The binder covers a patch of the sulfurtransferase complex subunit TusB, from Gammaproteobacteria, where a helix with both nonpolar and polar side chains lies beside strands and loops.

Target sequence: MLHIVRHSPHNEPRLSSCLQVLVEDQGLLLIEDAVYALLPGSEARQQLSQLAPGIQLFALEPDLLARGLALDDLPAGVSSIDYQRMVDLCVSYDKVVSW

Starting minibinder, 80 residues: SEDEDMNVDPSTPAGFKRHLRLLARIMRMVKRMVENREPADLDEVRRLLRRYRRYLARLRDEILRLIKRRIIYMLEQLLQ

The two are predicted to dock like this:
Amino acid sequence: MLHIVRHSPHNEPRLSSCLQVLVEDQGLLLIEDAVYALLPGSEARQQLSQLAPGIQLFALEPDLLARGLALDDLPAGVSSIDYQRMVDLCVSYDKVVSW
Amino acid sequence: SEDEDMNVDPSTPAGFKRHLRLLARIMRMVKRMVENREPADLDEVRRLLRRYRRYLARLRDEILRLIKRRIIYMLEQLLQ
Repeated sequence: MLHIVRHSPHNEPRLSSCLQVLVEDQGLLLIEDAVYALLPGSEARQQLSQLAPGIQLFALEPDLLARGLALDDLPAGVSSIDYQRMVDLCVSYDKVVSW
Repeated sequence: SEDEDMNVDPSTPAGFKRHLRLLARIMRMVKRMVENREPADLDEVRRLLRRYRRYLARLRDEILRLIKRRIIYMLEQLLQ
């Protein structure tokens, strides 16, 4: 299963709700304002670093760049991806869920 | 065929996957047009927009809509 989150983690429960149900061999893709979870020093970034190592983490590169987040400052285990890779990920998972 | 894929119900798991695969093929085609760096063949770009306009407008699923917006953006860049 691939989980997609679009909403900022600030005052918004969707990311933290998703993190509670994530299990190994699933993926999490951050797009739009959800990429703010990757800001250095944020609580969301700490929560992402505590996820099980079998969970695959992705962030959409155009959304990172549009918001001024540095690609070389991403947490370990987070892959920045382009739109083509995002579509290929959606095809490769058996199920895609948007929060 | 593309026409058959365009008419599949996207709310079913199998239909959703067929639409994803079609959009992936369209995106690869448009990406190659952008990467060729030649002056865009405006008639070809306009033909592609006409061919897919009705199809892309009908996609209501949030994930499919995200992908279609990127395809439309790339086609519009070719017209500039």

Binder helix 2 runs along the target helix from Tyr83 to Val91, while binder helix 4 also reaches target Ile4, Glu32 and Ser98. All structures and binding outcomes here are computed predictions, and none comes from an assay. Each trial mutates the working design, meaning the best binder so far.

## Trial 1

Problem: What happens to binding when the binder carries Leu20Ala?

Solution: Predicted binding deteriorates. Leu20 rests against target Cys90 and Val91, and with alanine no reliable bound arrangement emerges, perhaps because too much nonpolar contact is lost.

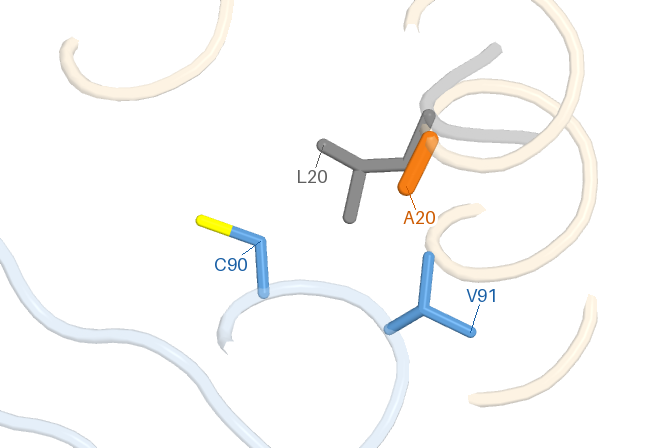
Leu20Ala, with the old side chain gray, the new one orange, and target Cys90 and Val91 blue. Dashes in these pictures mark polar contacts in a single prediction; the description keeps to bonds found in a majority of the models.

## Trial 2

Problem: Up, down, or flat: binding after Lys31Gln+Arg70Tyr?

Solution: Down, in the prediction. Binder Lys31 grazes target Asp82 and Gln84, and Arg70 lies against target Tyr83. The variant, short of two positive charges, cannot be placed reliably, and neither mutation can be blamed alone.

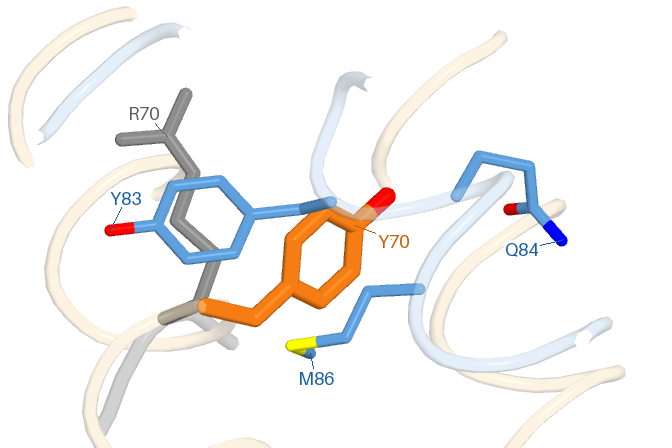
Arg70Tyr with target Tyr83, Gln84 and Met86.

## Trial 3

Problem: Should Lys17Ile be avoided?

Solution: Yes, predicted binding drops. Lys17 hydrogen-bonds to the target backbone at Val91 and Tyr93. An isoleucine side chain cannot do this, which may explain why the variant's placement is uncertain.

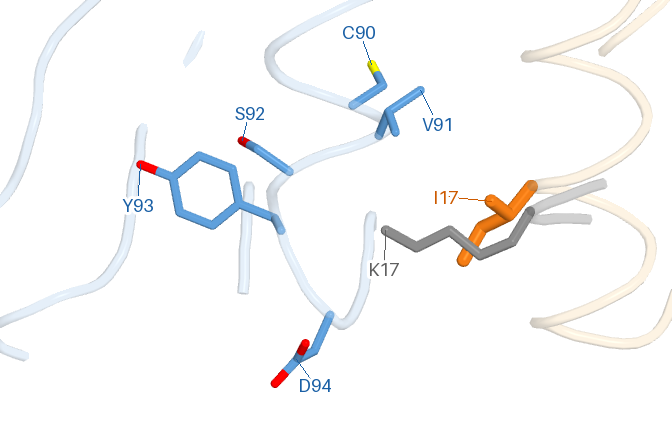
Lys17Ile overlaid on the earlier pose, with target Cys90 through Asp94.

## Trial 4

Problem: Does Lys17Leu+Met27Arg strengthen binding?

Solution: No, modelled binding gets weaker, with no dependable pose. Leucine lacks the amine that bonds to the target backbone, and arginine puts a charge where Met27 meets target Tyr83 and Val87. Either could be responsible.

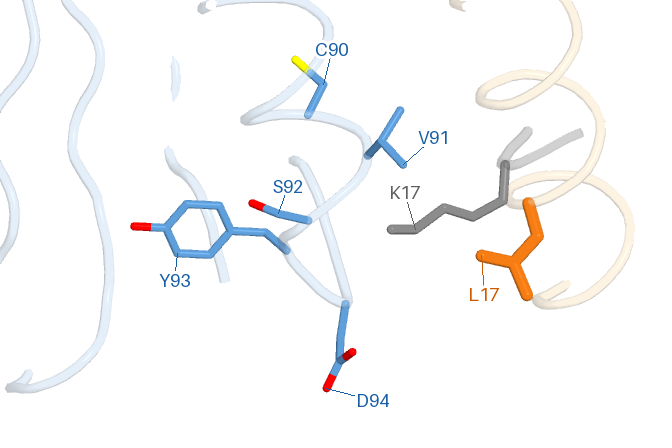
Lys17Leu overlaid on the earlier pose, with target Cys90 through Asp94.

## Trial 5

Problem: What happens to binding with Leu20Phe?

Solution: It is predicted to deteriorate, and the pose becomes uncertain. Phenylalanine is still nonpolar, but its rigid ring may not fit where leucine meets target Cys90 and Val91.

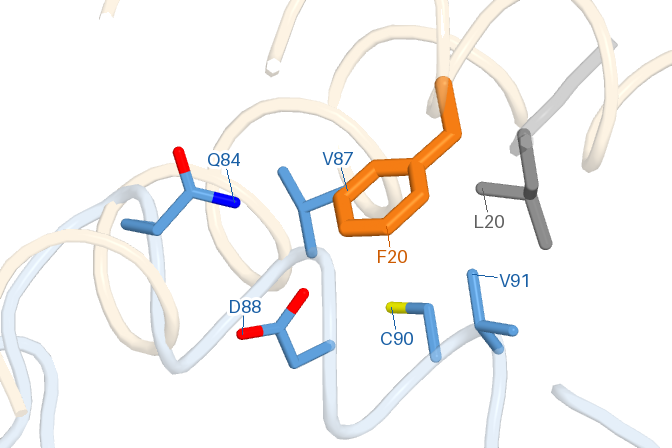
Leu20Phe overlaid on the earlier pose, with target Val87, Cys90 and Val91.

## Trial 6

Problem: Up, down, or flat: binding after Lys17Tyr?

Solution: Down, as computed, with no trustworthy pose. Tyrosine can donate a hydrogen bond, but its bulky, neutral side chain probably cannot mimic lysine's flexible, charged reach to the backbone of target Val91 and Tyr93.

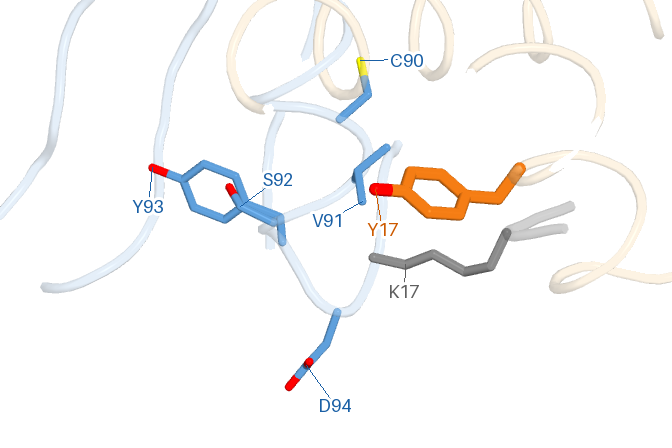
Lys17Tyr overlaid on the earlier pose, with target Cys90 through Asp94.

## Trial 7

Problem: Should Arg28Leu+Glu62Ile be avoided?

Solution: Yes, binding is expected to drop. Arg28 leans on target Gln84, and Glu62 brushes target Arg6. The variant has no clear placement. Nonpolar replacements may suit these polar neighbours poorly, though their separate effects are unknown.

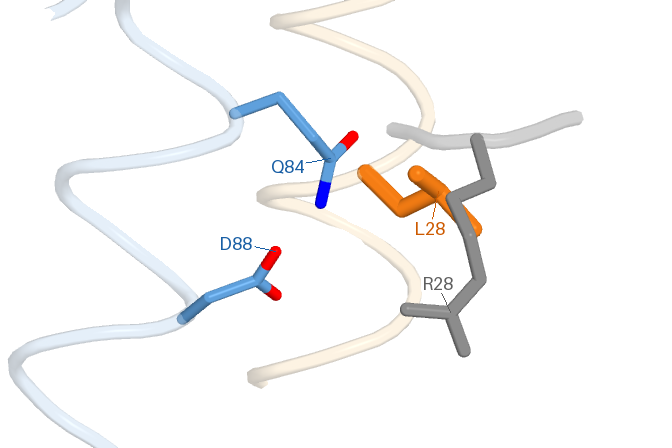
Arg28Leu overlaid on the earlier pose, with target Gln84 and Asp88.

## Trial 8

Problem: Does Ala24Ser+Pro39Ser strengthen binding?

Solution: Yes, predicted binding strengthens, and both mutations enter the working design. Ala24, in helix 2, only skims target Gln84 and Val87, whereas serine's hydroxyl hydrogen-bonds to target Gln84 and Asp88. The backbone of binder Arg28 also gains a bond to Gln84. Loop position 39 makes no lasting target contact either way, so Ser24 is the likelier contributor, but this trial does not separate them.

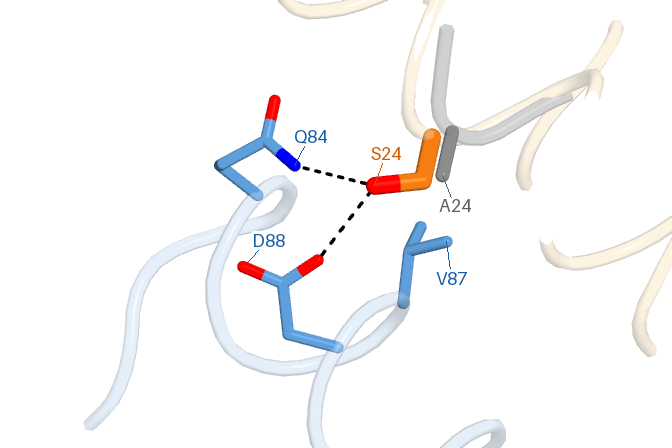
Ala24Ser with target Gln84, Val87 and Asp88.

## Trial 9

Problem: What happens to binding when the binder carries Lys17Val?

Solution: Predicted binding deteriorates sharply. Lys17 here bonds to the backbone of target Cys90, Val91 and Tyr93 and presses against Val91. Short, nonpolar valine offers no side-chain hydrogen bonds, a likely reason that no convincing pose remains.

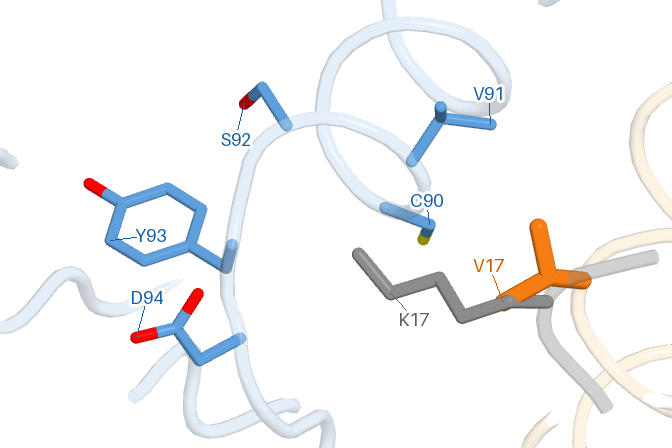
Lys17Val overlaid on the earlier pose, with target Cys90 through Asp94.

## Trial 10

Problem: Up, down, or flat: binding after Leu66Ile?

Solution: Up, by prediction, and the mutation is kept. Leu66, in helix 4, sits against target Met86, while isoleucine only lightly touches target Arg6, Ile31, Glu32, Tyr83 and Met86. These contacts do not explain the gain.

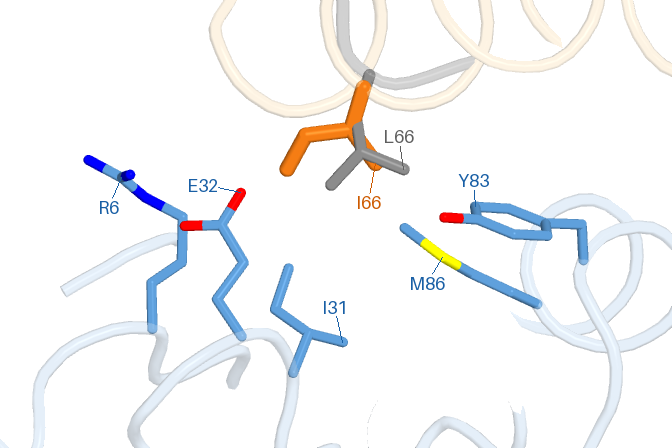
Leu66Ile with target Arg6, Ile31, Glu32, Tyr83 and Met86.

## Trial 11

Problem: Should Lys17Leu+Ser24Asp be avoided?

Solution: Yes, computed binding drops steeply, leaving no reliable pose. Leucine forfeits lysine's bonds to the target backbone, and aspartate brings a negative charge where serine bonds to target Gln84 and the acidic Asp88. Both plausibly hurt.

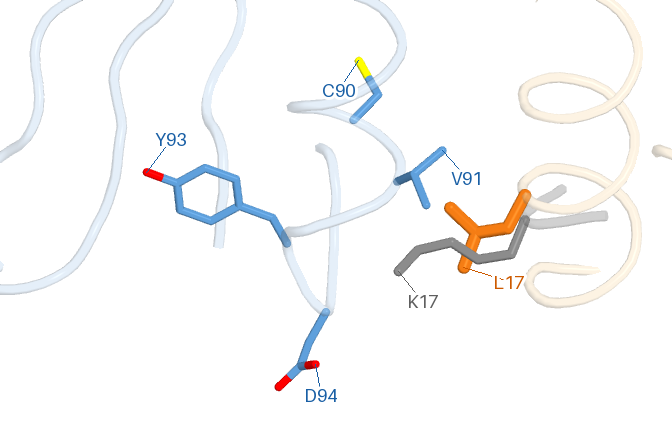
Lys17Leu overlaid on the earlier pose, with target Cys90, Val91, Tyr93 and Asp94.

## Trial 12

Problem: Does Lys31Asn strengthen binding?

Solution: Yes, modelled binding strengthens, and the working design takes it up. Binder position 31 trades a salt bridge with target Asp82 for a hydrogen bond to target Gln84, while Lys17 gains a bond to the backbone of target Cys90. The shorter amide may let helix 2 seat better.

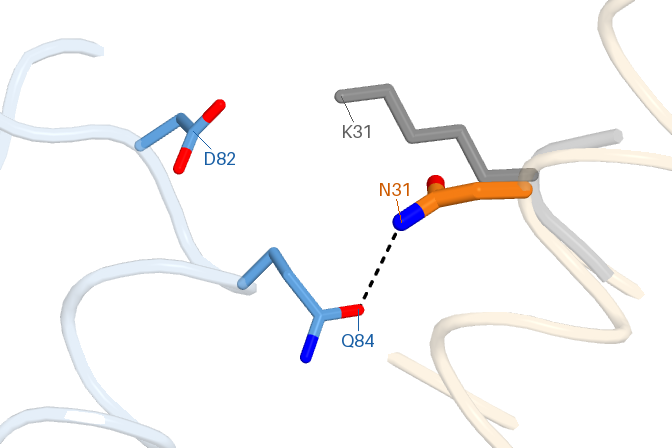
Lys31Asn with target Asp82 and Gln84.

## Trial 13

Problem: What happens to binding with Ser24Glu?

Solution: It is predicted to deteriorate greatly. Glutamate contacts target Val87 and Val91 but loses serine's bonds to target Gln84 and Asp88. Its negative charge sits near Asp88, which probably repels it. Binder Lys17 also loses its bond to target Cys90.

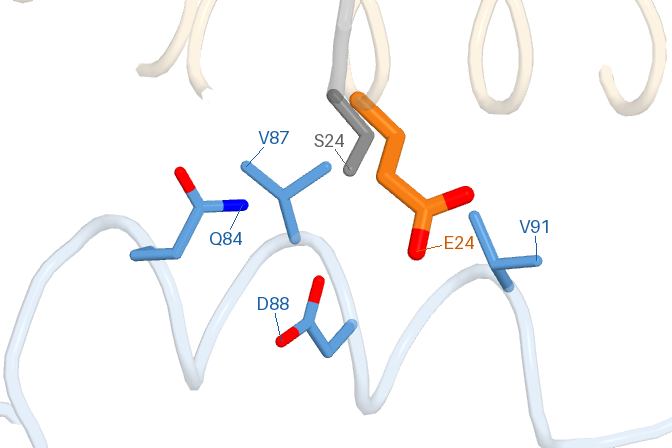
Ser24Glu with target Gln84, Val87, Asp88 and Val91.

## Trial 14

Problem: Up, down, or flat: binding after Leu20Ala+Glu62Asp?

Solution: Up, as modelled, and both are carried forward. Ala20 still touches target Cys90, and Asp62 keeps the salt bridge to target Arg6. Binder Phe16 gains contact with Cys90 and Ser24 with target Val87, while Lys17 loses its Cys90 bond and Met27 its Val87 contact. Shorter side chains may let the binder settle differently. Leu20Ala alone fares worse in trial 1, so its effect seems to depend on the accompanying mutations.

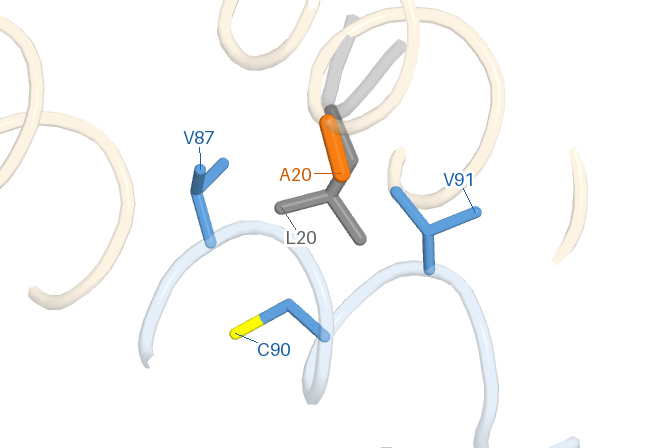
Leu20Ala with target Val87, Cys90 and Val91.

## Trial 15

Problem: Should Phe16Arg be avoided?

Solution: Yes, predicted binding falls heavily, and the binder cannot be placed with confidence. The Phe16 ring covers target Cys90 and Val96, a nonpolar spot that probably accommodates a charge poorly.

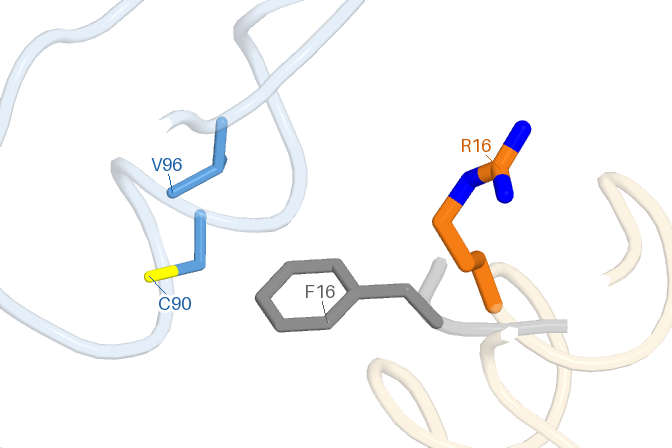
Phe16Arg overlaid on the earlier pose, with target Cys90 and Val96.

## Trial 16

Problem: Does Lys68Leu strengthen binding?

Solution: Yes, computed binding strengthens, and Leu68 joins the working design. Neither side chain at this helix 4 position touches the target consistently, so contacts do not account for the result.

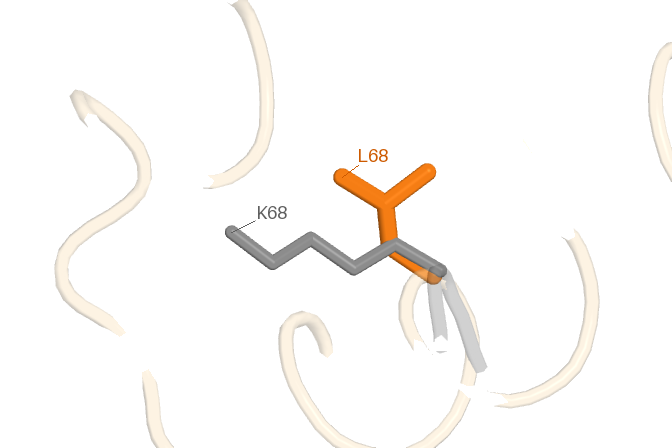
Lys68Leu, with no target residue close enough to draw.

## Trial 17

Problem: What happens to binding when the binder carries Ile66Asn?

Solution: Predicted binding stays about level, so Ile66 remains. In place of isoleucine's glancing contacts, asparagine hydrogen-bonds to target Glu32 and Tyr83 and rests against the latter. The new bonds may only repay the cost of stripping water from the amide.

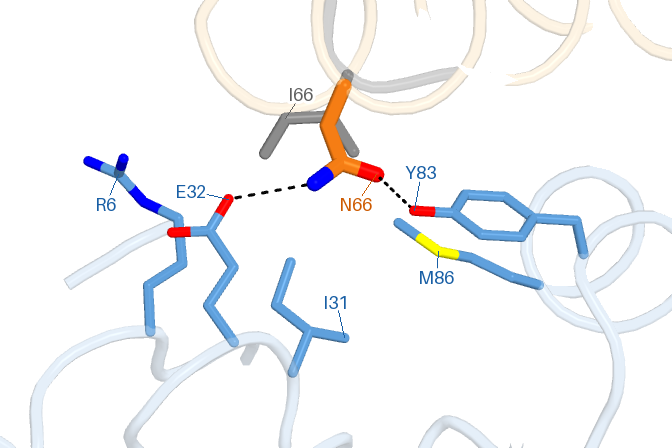
Ile66Asn with target Arg6, Ile31, Glu32, Tyr83 and Met86.

## Trial 18

Problem: Up, down, or flat: binding after Ser24Ala?

Solution: About flat, in the prediction, and Ser24 stays. Alanine loses the hydroxyl's bonds to target Gln84 and Asp88 but keeps the backbone bond to Gln84 and contact with target Val87. In this design, small size seems to matter more than the hydroxyl, which cautions against crediting trial 8 to those bonds alone.

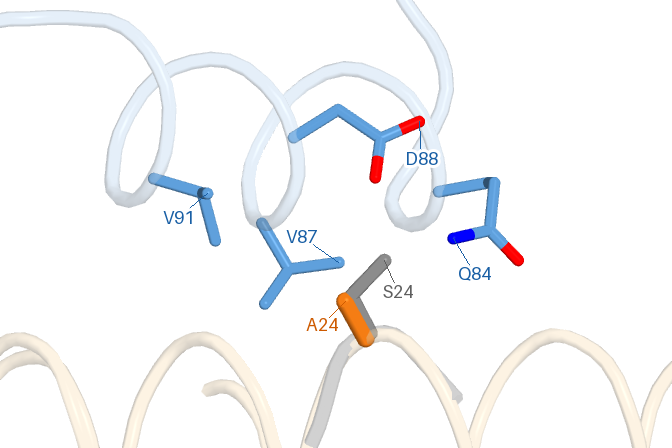
Ser24Ala with target Gln84, Val87, Asp88 and Val91.

## Trial 19

Problem: Should Met27Gln+Ile66Thr be avoided?

Solution: Yes, modelled binding drops. Gln27 lies against target Tyr83 and Gln84 as methionine does, and Thr66 keeps isoleucine's faint contacts except with Tyr83. These small differences hardly explain the loss. Position 66 tolerates polar asparagine, so added polarity at 27 is a possible but unproven cause.

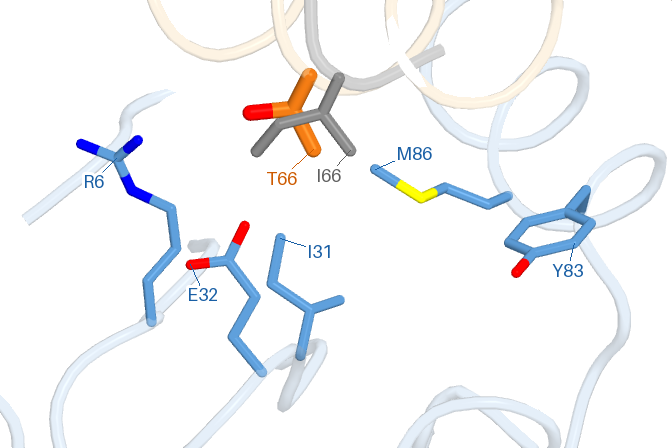
Ile66Thr with target Arg6, Ile31, Glu32, Tyr83 and Met86.

## The resulting design

The best design overall is the working design from trial 16, carrying Leu20Ala+Ala24Ser+Lys31Asn+Pro39Ser+Glu62Asp+Leu66Ile+Lys68Leu. It is predicted to bind far better than the start, with a confidently modelled interface.

Final sequence: SEDEDMNVDPSTPAGFKRHARLLSRIMRMVNRMVENRESADLDEVRRLLRRYRRYLARLRDDILRIILRRIIYMLEQLLQ

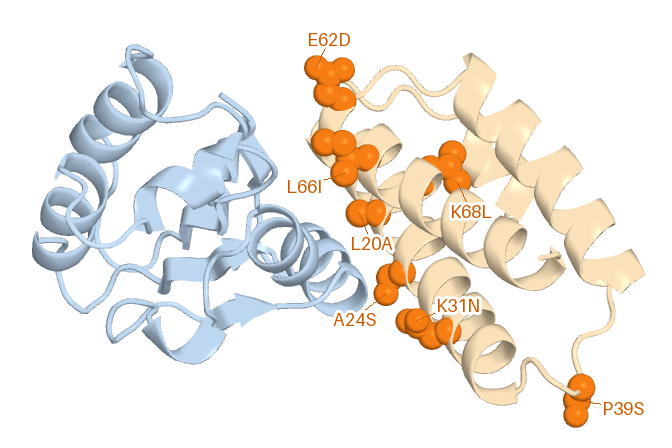
The whole final complex, with the target pale blue, the binder pale orange, and side chains that differ from the start as orange spheres.

## What TusB wants from a binder

On binder helix 2, the predictions favor nonpolar Phe16 over target Cys90 and Val96, and Lys17 bonding to the backbone of target Val91 and Tyr93. They favor a small, uncharged residue at 24, with Met27, Arg28 and Asn31 gathered around target Gln84 and Arg28 also pairing with target Asp88. Alanine at 20 suits the later design, where it arrives together with Asp62.

On helix 4, the favored design sets an acidic residue at 62 against target Arg6. Binder Ile63 covers target Ile4 and Ser98, and binder Ile67 covers target Met86 and Val87, though neither is varied here. Arg70 meets target Tyr83. Position 66 accepts isoleucine or asparagine, and leucine is preferred to lysine at 68, off the interface.

The predictions argue against replacing Lys17 with nonpolar or aromatic residues, and against arginine at 16, phenylalanine at 20, or an acidic side chain at 24, beside target Asp88.